The target is large ribosomal subunit protein uL23 from the Patescibacteria group.

Target sequence: MNSVLKKPILTEKTMQLASRGVFTFEVDAQADKRRIAGSVAGMYKVSVREVRTVIMHGKSRRTGKRRSVIRKPDWKKAFVRLADGQTIDAFQIGQADEKK

Starting minibinder sequence: GEYILFDADGEMSVYLVEENGKYYATLKEDDNNEVKVYLSEKSEEEAEQALEELADIIMLALEEVEFDSGYAAILLSTYPELRDPIEEYLEEQ

A model of the two together, with the target as the first chain:
């Protein structure tokens, strides 16, 4: 879709975050918080209150005098807080027909 | 150092580090703010899963506390065995 948002990250912990209004995505490692917020708001038609990011660096090894560092490409995990009451469908499995 | 300050405008870096068969996460907010957290000694794959989970646990913890940069870092330093103590502490708040 766009080069900023790669995919939602769905794990037990990120579903817990979603219940607190925070939605987790893998994003372009070069995307800043403003670009991430705009992309989420535009794609999901939501209001973003805050974005936190974590750069997940690849493995590095430090054993004795060996200087070899083995590393997967860096990637970025974004934690996006929405305005109260807003949600993103990818994090709401099986609840589209609820509420009535 | 022994703890890391979490800044609302900052960006945390997380590294998987292996030292003598033990795997650690290094959490870094800036050049002078870095902490190392034990993850596993079983396997690299298990350590990678723990690393990703640790990042999520930290974000959950930050949702439960008012953001005073020193406060968030102290929480991580208080519970070096990680996941269960941090989750249990947050659930009590």
């Amino acid at each position: 879709m766009n080069s900023v948002l790669k995919k939602p990250i769905l794990t037990e912990k990120t579903m817990q975050l979603a219940s607190r209004g925070v939605f987790t995505f893998e994003v372009d490692a070069q995307a800043d918080k403003r670009r991430i917020a705009g992309s989420v708001a535009g794609m999901y038609k939501v209001s973003v209150r805050e974005v936190r990011t974590v750069i997940m660096h690849g493995k590095s090894r430090r054993t004795g005098k060996r200087r070899s560092v083995i590393r997967k490409p860096d990637w970025k995990k974004a934690f996006v807080r929405l305005a109260d009451g807003q949600t993103i469908d990818a994090f709401q499995i099986g609840q589209a027909d609820e509420k009535k | 150092g022994e703890y890391i300050l979490f800044d609302a405008d900052g960006e945390m870096s997380v590294y998987l580090v292996e030292e003598n068969g033990k795997y650690y996460a290094t959490l870094k907010e800036d050049d002078n703010n870095e902490v190392k957290v034990y993850l596993s000694e079983k396997s690299e794959e298990e350590a990678e899963q723990a690393l990703e989970e640790l990042a999520d646990i930290i974000m959950l913890a930050l949702e439960e506390v008012e953001f005073d940069s020193g406060y968030a870092a102290i929480l991580l330093s208080t519970y070096p065995e990680l996941r269960d103590p941090i989750e249990e502490y947050l659930e009590e708040q």

Every structure described here is computed, and every binding outcome is a prediction from a modeled interface rather than a measurement.

## Design 1: L60W

Leu60, in the binder's first helix, rests against target Lys13, Gln16 and Leu17. L60W yields a binder predicted to grip the target far less firmly than its parent, the starting design. Tryptophan still reaches Gln16 and Leu17, but target Lys13 loses its contacts with binder positions 53, 56 and 60. The large ring probably prevents the helix from seating closely, and Leu60 is retained.

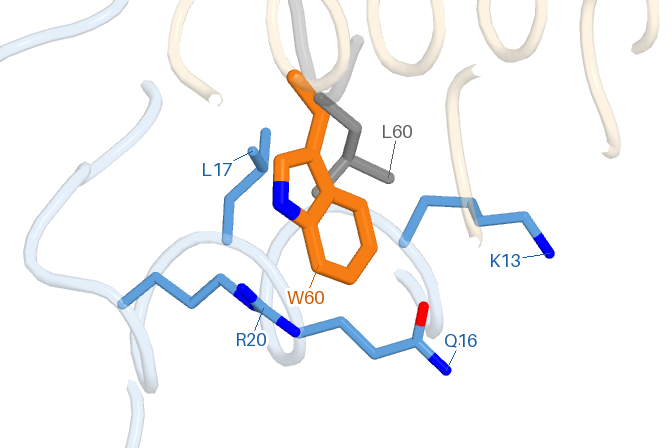
L60W, with the old side chain in gray, the new one in orange, and target Lys13, Gln16, Leu17 and Arg20 in blue. Each close-up shows one of several predicted models, with close polar atoms joined by dashes; a bond that most other predictions lack is treated as absent in the text.

## Design 2: E11L

On the binder's first strand, Glu11 lies against target Thr53 and Ile55, hydrogen-bonds to Thr53 and forms a salt bridge with target Lys76. With E11L installed, the design is expected to be an inferior binder. Leucine preserves the packing but can make neither polar interaction, which suggests that the carboxylate matters here. The parent is unchanged.

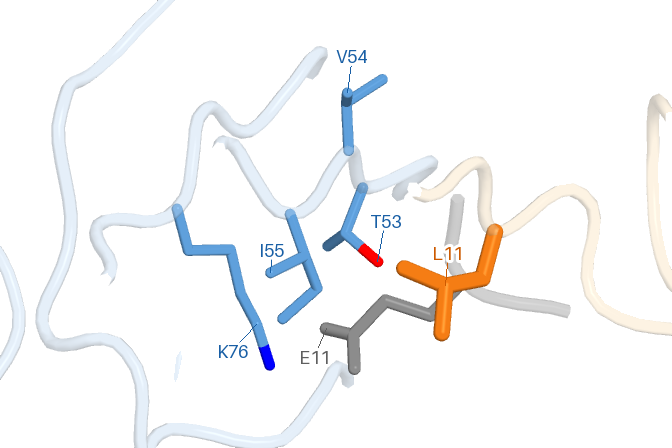
E11L beside target Thr53, Val54, Ile55 and Lys76.

## Design 3: S13D

Ser13, on the same binder strand, hydrogen-bonds to target His57. Given S13D, the binder is predicted to bind worse. Aspartate keeps that bond and adds packing against His57, so the contacts do not explain the decline; the cost of partly shielding a charge from water is one possibility. Serine stays.

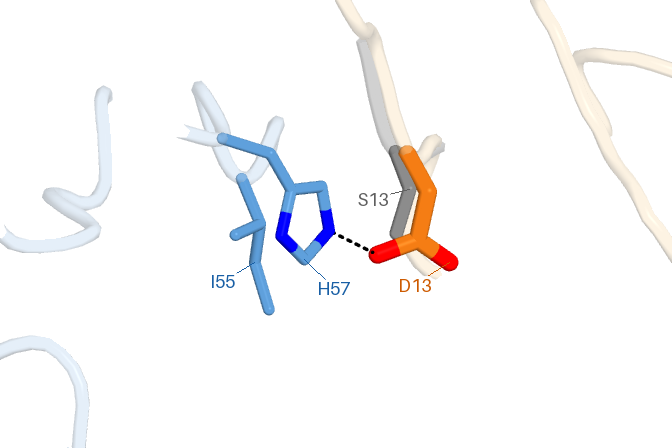
S13D near target Ile55 and His57.

## Design 4: V14M

Binder Val14 pairs its strand backbone with target Ile55 and His57, while its side chain meets target Val54 and Met56. V14M yields a firmer predicted grip than the parent's. Methionine keeps all these contacts, and binder Ala55 now also touches target Val54. A longer, flexible side chain may fill this hydrophobic patch more completely. This design becomes the parent.

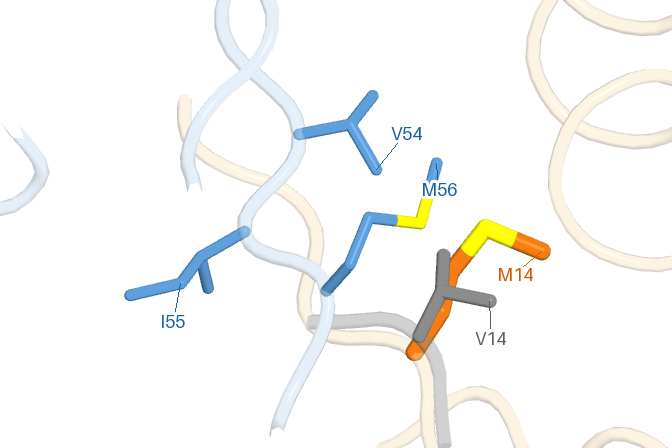
V14M against target Val54, Ile55 and Met56.

## Design 5: E53D

Glu53, in the binder's first helix, forms a salt bridge with target Lys13. With E53D installed, the design is modeled as a roughly equivalent binder. The shorter aspartate only grazes Lys13, implying that the bridge contributes little, as is common for ion pairs exposed to water. The parent stands.

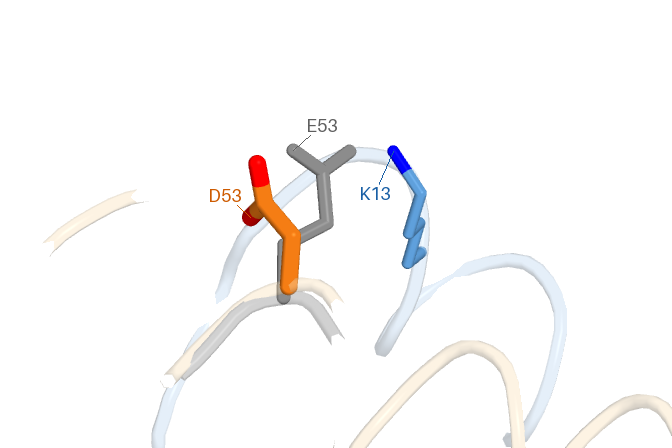
E53D beside target Lys13.

## Design 6: L51M, E53D and A55S

Three mutations fall in the binder's first helix, where Leu51 contacts target Met56, Glu53 pairs with target Lys13, and Ala55 touches target Val54. Given L51M, E53D and A55S, the binder is expected to bind better.

Met51 and Ser55 preserve the packing, Asp53 scarcely reaches the lysine, and Ser55 adds a hydrogen bond to target Lys77. Binder Leu16 also gains backbone bonds to target His57 and Ser60. Since E53D alone is neutral, the new hydroxyl or the flexible methionine plausibly helps, although neither is tested separately. All three mutations are carried forward.

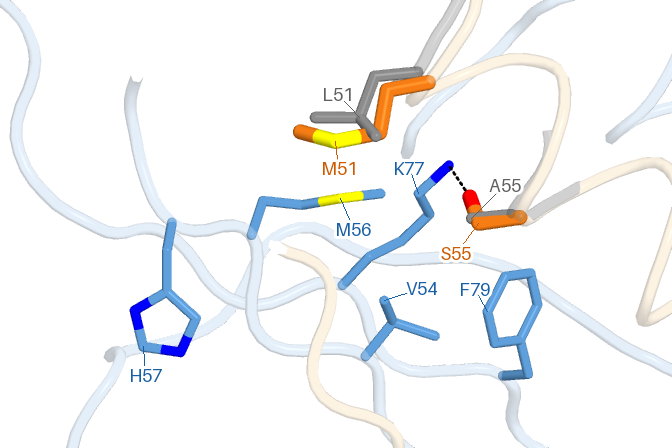
A55S and L51M among target Val54, Met56, His57, Lys77 and Phe79.

## Design 7: S13T

In the new parent, binder Ser13 only brushes target Ile55 and His57. S13T yields a binder predicted to hold about as firmly. Threonine touches the same pair just as lightly, so its extra methyl group appears to find little use. It is not adopted.

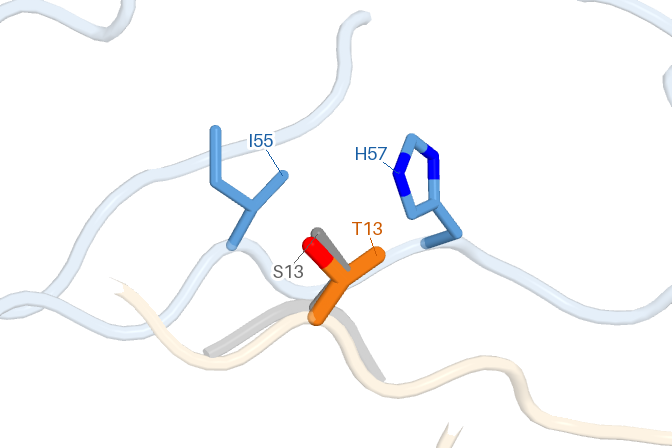
S13T alongside target Ile55 and His57.

## Design 8: L90Y

Leu90 sits in the binder's third helix and has no lasting contact with the target. With L90Y in place, the prediction is for an inferior binder. Tyrosine makes no stable contact either, but the interface shifts: binder Gly10 and Leu16 lose backbone bonds to target Thr53 and His57, while bonds to target Lys33 and Thr11 appear. The larger residue may act indirectly through the binder's own packing. Leu90 remains.

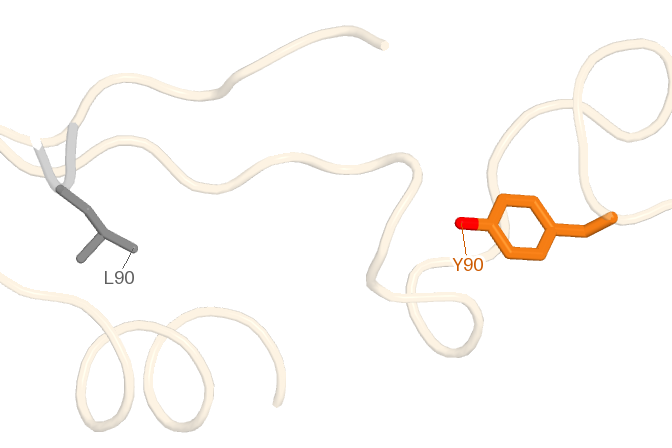
L90Y, with the parent laid onto the new pose and no target residue close enough to draw.

## Design 9: Y15E

Tyr15, on the binder's first strand, leans on target His57. If given Y15E, the binder is predicted to bind worse. Glutamate still contacts His57 and adds a hydrogen bond to target Ser60, yet binder Gly10 and Leu16 again lose their backbone pairing. Glutamate favors strand structure less than tyrosine does, which may outweigh the added bond. The parent keeps Tyr15.

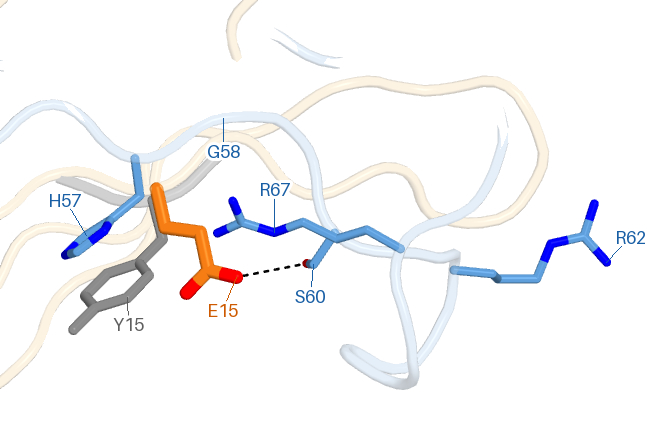
Y15E with target His57, Gly58, Ser60, Arg62 and Arg67.

## Design 10: E2P

Glu2 lies in a loop at the binder's amino terminus, without a persistent target partner. E2P yields a binder with a firmer computed grip. Proline has no such partner either, and the only gain is a backbone hydrogen bond from binder Asp9 to target Lys33. That bond also appears in Designs 8 and 9, so it is an insufficient explanation; proline may instead stiffen the terminus. E2P joins the parent.

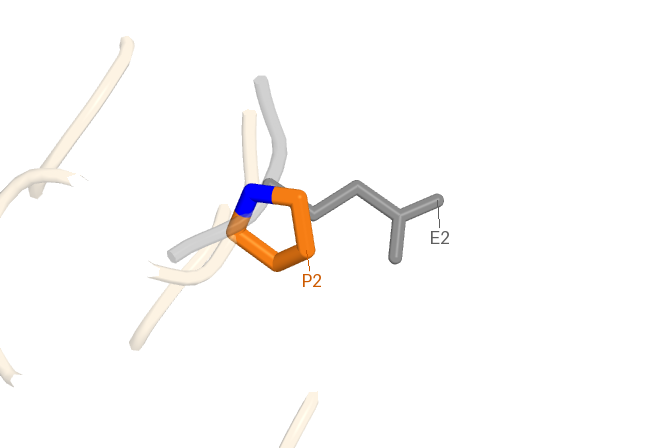
E2P, with no target residue near enough to show.

## Design 11: S13T

S13T recurs in the parent carrying Pro2, where binder Ser13 still makes only glancing contact with target Ile55 and His57. The design is expected to prove an equivalent binder. Threonine now settles against Ile55, but this small added surface apparently counts for little, and serine is kept.

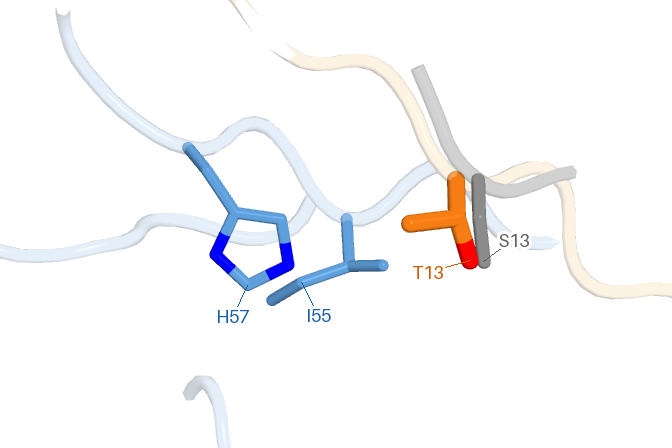
S13T next to target Ile55 and His57.

## Design 12: V65K

Val65 occupies the loop after the binder's first helix and does not consistently touch the target. Given V65K, the binder is predicted to bind about the same. Lysine likewise finds no partner, and its charge is presumably accommodated by solvent. The parent is retained.

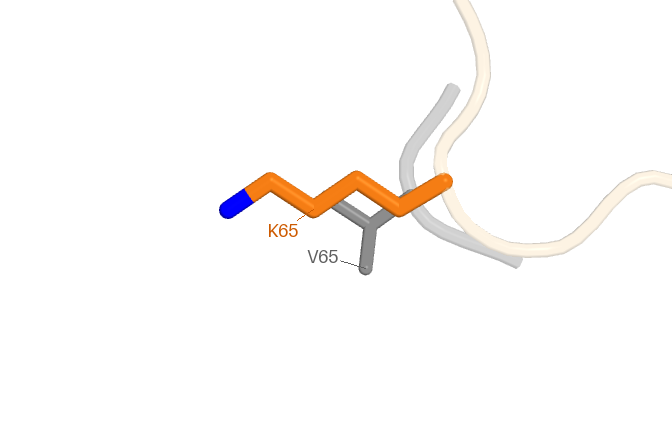
V65K, with no target residue within drawing distance.

## Design 13: M14I, Y71F and A72S

Binder Met14 lies against target Val54 and Met56. In the binder's second helix, Tyr71 contacts and hydrogen-bonds to target Gln16, while Ala72 has no regular partner. Together, M14I, Y71F and A72S yield a far weaker predicted grip.

Ile14 retains methionine's contacts, Phe71 loses Gln16, and Ser72 just reaches target Arg52. Backbone pairing also lapses at binder Gly10 and Leu16. The missing tyrosine hydroxyl could be responsible, as could a branched residue at position 14, recalling the original valine, but the effects cannot be separated. None is kept.

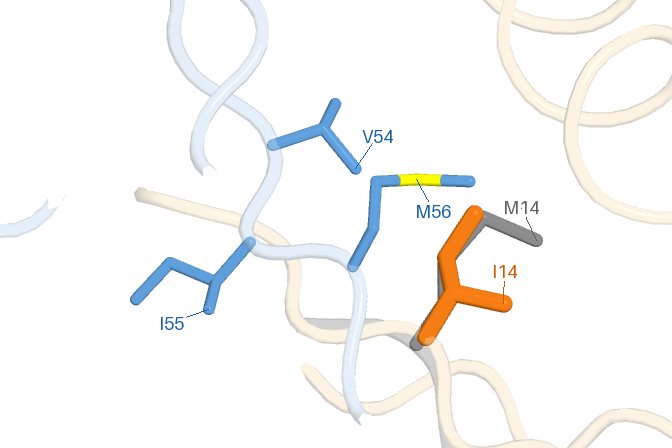
M14I against target Val54, Ile55 and Met56.

## Design 14: M14T, E18D and S55Q

On the binder's first strand, Met14 covers target Val54 and Met56, and Glu18 skims target Arg61; in its first helix, Ser55 touches target Val54 and bonds to Lys77. With M14T, E18D and S55Q installed, the design is predicted to be a far inferior binder. It cannot be placed reliably on the target, so its contacts are unknown. Threonine may underfill the hydrophobic patch while glutamine crowds it. The parent stands.

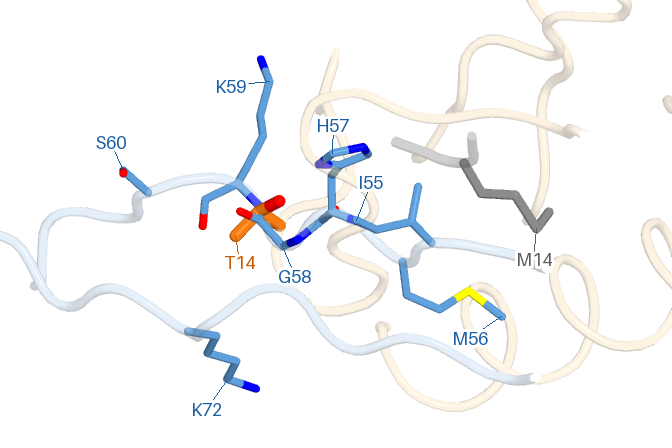
M14T, with the variant laid onto the parent's pose near target Ile55, Met56, His57 and their neighbors.

## Design 15: M51K, D53E and L60E

Along the binder's first helix, Met51 meets target Met56, Asp53 grazes target Lys13, and Leu60 rests on target Lys13, Gln16 and Leu17. Given M51K, D53E and L60E, the binder is expected to bind far worse. No dependable bound arrangement emerges. Because either acid serves at position 53 in Design 5, the likelier cause is the introduction of charge at one or both hydrophobic contacts. All three mutations are discarded.

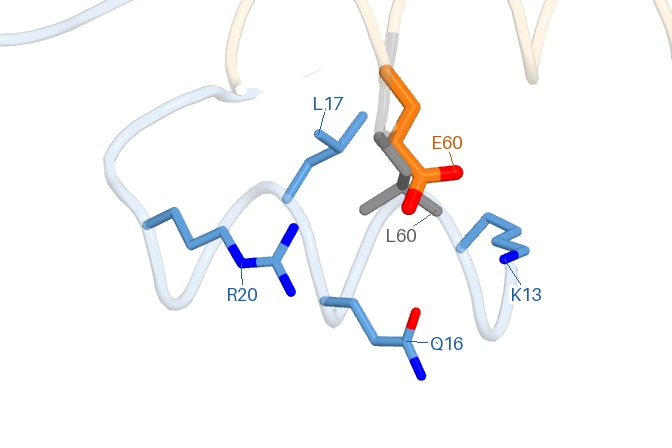
L60E with target Lys13, Gln16, Leu17 and Arg20.

## Design 16: L16F, E44Y and Y71L

Binder Leu16 pairs its strand backbone with target His57, Glu44 in the first helix forms a salt bridge with target Lys72, and binder Tyr71 bonds to target Gln16. L16F, E44Y and Y71L yield a binder modeled to grip less firmly. Phe16 lies against target Lys59, while Tyr44 and Leu71 hardly reach target Lys59 and Gln16, respectively. The new packing seems a poor exchange for the lost polar interactions, though no single mutation can be blamed. The parent is unchanged.

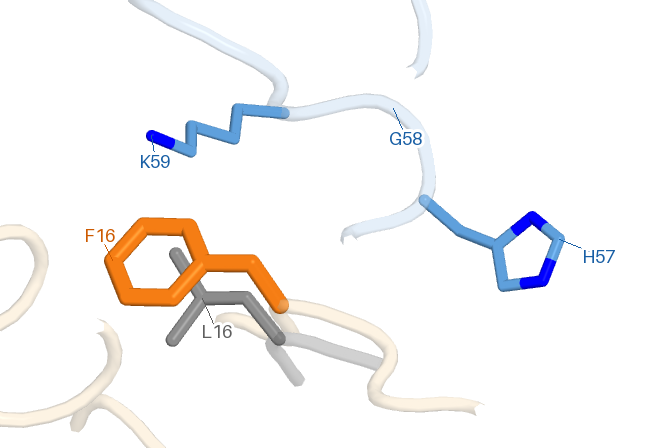
L16F near target His57, Gly58 and Lys59.

## Design 17: E66S

Glu66, in the loop between the binder's first two helices, has no sustained target contact. With E66S installed, an equivalent binder is predicted. Serine also stays uninvolved, and a new backbone bond between binder Glu18 and target Ser60 brings no evident benefit. The mutation is not carried forward.

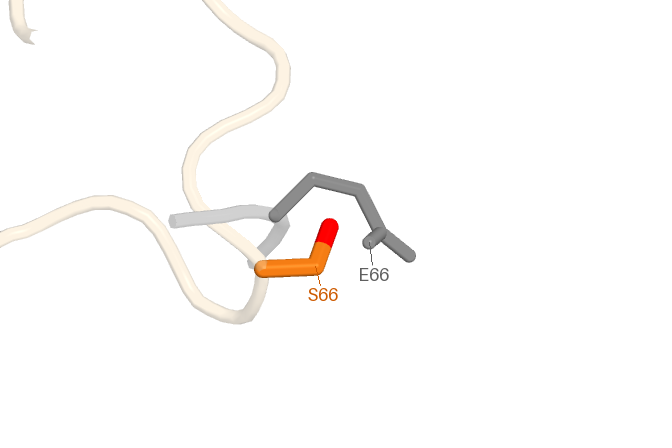
E66S, with no target residue close enough to appear.

## Design 18: S55W, M59K and E64D

In the binder's first helix, Ser55 contacts target Val54 and Lys77, and Met59 nestles among target Leu17, Arg52 and Phe79. Glu64, in the following loop, brushes target Arg20. If given S55W, M59K and E64D, the binder is predicted to bind far worse. Its placement is too uncertain to assign contacts. Tryptophan may not fit where alanine and serine do, and lysine would bring charge into a largely hydrophobic site beside an arginine. None of the mutations is retained.

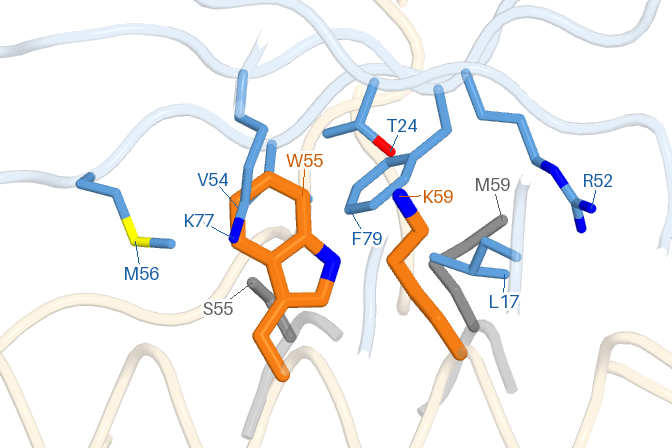
S55W and M59K, with the variant laid onto the parent's pose among target residues including Leu17, Arg52, Val54, Lys77 and Phe79.

## Design 19: D7S

Asp7, in the loop before the binder's first strand, does not engage the target steadily. D7S yields a binder expected to grip about as firmly as the parent. Serine forms no lasting contact either, suggesting that this charge is dispensable. The parent stays.

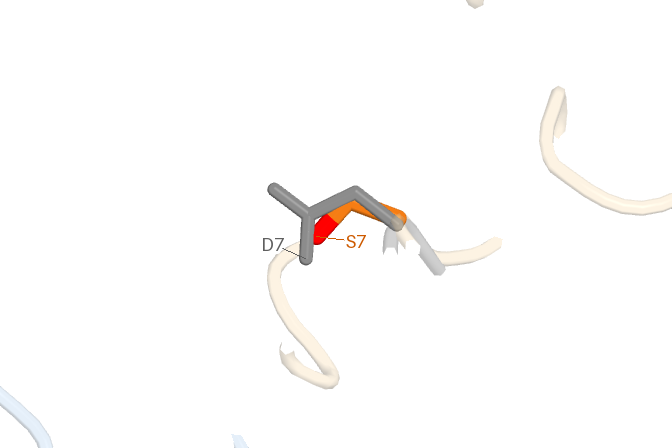
D7S, with no target residue near enough to draw.

## What the predictions favor

The best design overall is Design 10, which carries E2P, V14M, L51M, E53D and A55S. Its interface is modeled with confidence, and it is predicted to bind far better than the starting design.

Final sequence: GPYILFDADGEMSMYLVEENGKYYATLKEDDNNEVKVYLSEKSEEEAEQAMEDLSDIIMLALEEVEFDSGYAAILLSTYPELRDPIEEYLEEQ

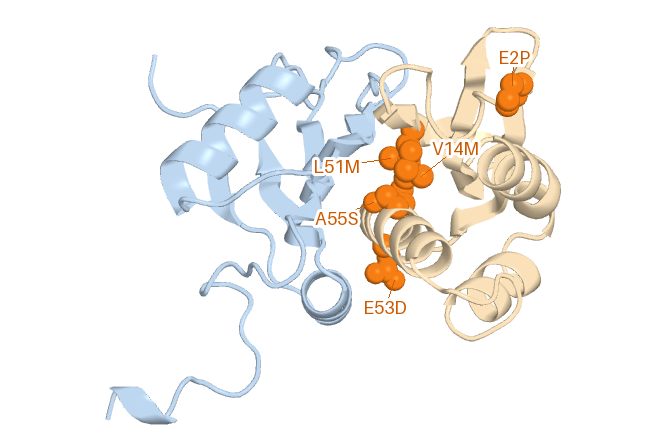
The final complex, with the target in pale blue, the binder in pale orange and side chains that differ from the start as orange spheres.

The predictions favor a binder strand that pairs its backbone, through positions 10, 12, 14 and 16, with target Thr53, Ile55 and His57. On that strand they prefer glutamate at 11 to reach target Lys76, methionine at 14 to cover target Val54 and Met56, a small neutral residue at 13, and tyrosine over glutamate at 15.

The binder's first helix supplies hydrophobic contacts through Met51, Met59 and Leu60, with the small Ser55 bonding to target Lys77. Binder Glu44 and Glu48 pair with target Lys72, Asp56 with target Lys77, and Glu63 with target Arg81, while binder Tyr71 offers a hydrogen bond to target Gln16, although these polar contributions are not individually tested. Away from the interface, proline is preferred at binder position 2 and leucine over tyrosine at 90; positions 7, 53, 65 and 66 tolerate the single mutations tried.

The predictions argue against tryptophan at binder position 60, leucine at 11 and acids at 13 or 15. With less certainty, because the mutations come in combination, they also disfavor charge at 51, 59 or 60, bulk at 55, isoleucine or threonine at 14, and the loss of Tyr71.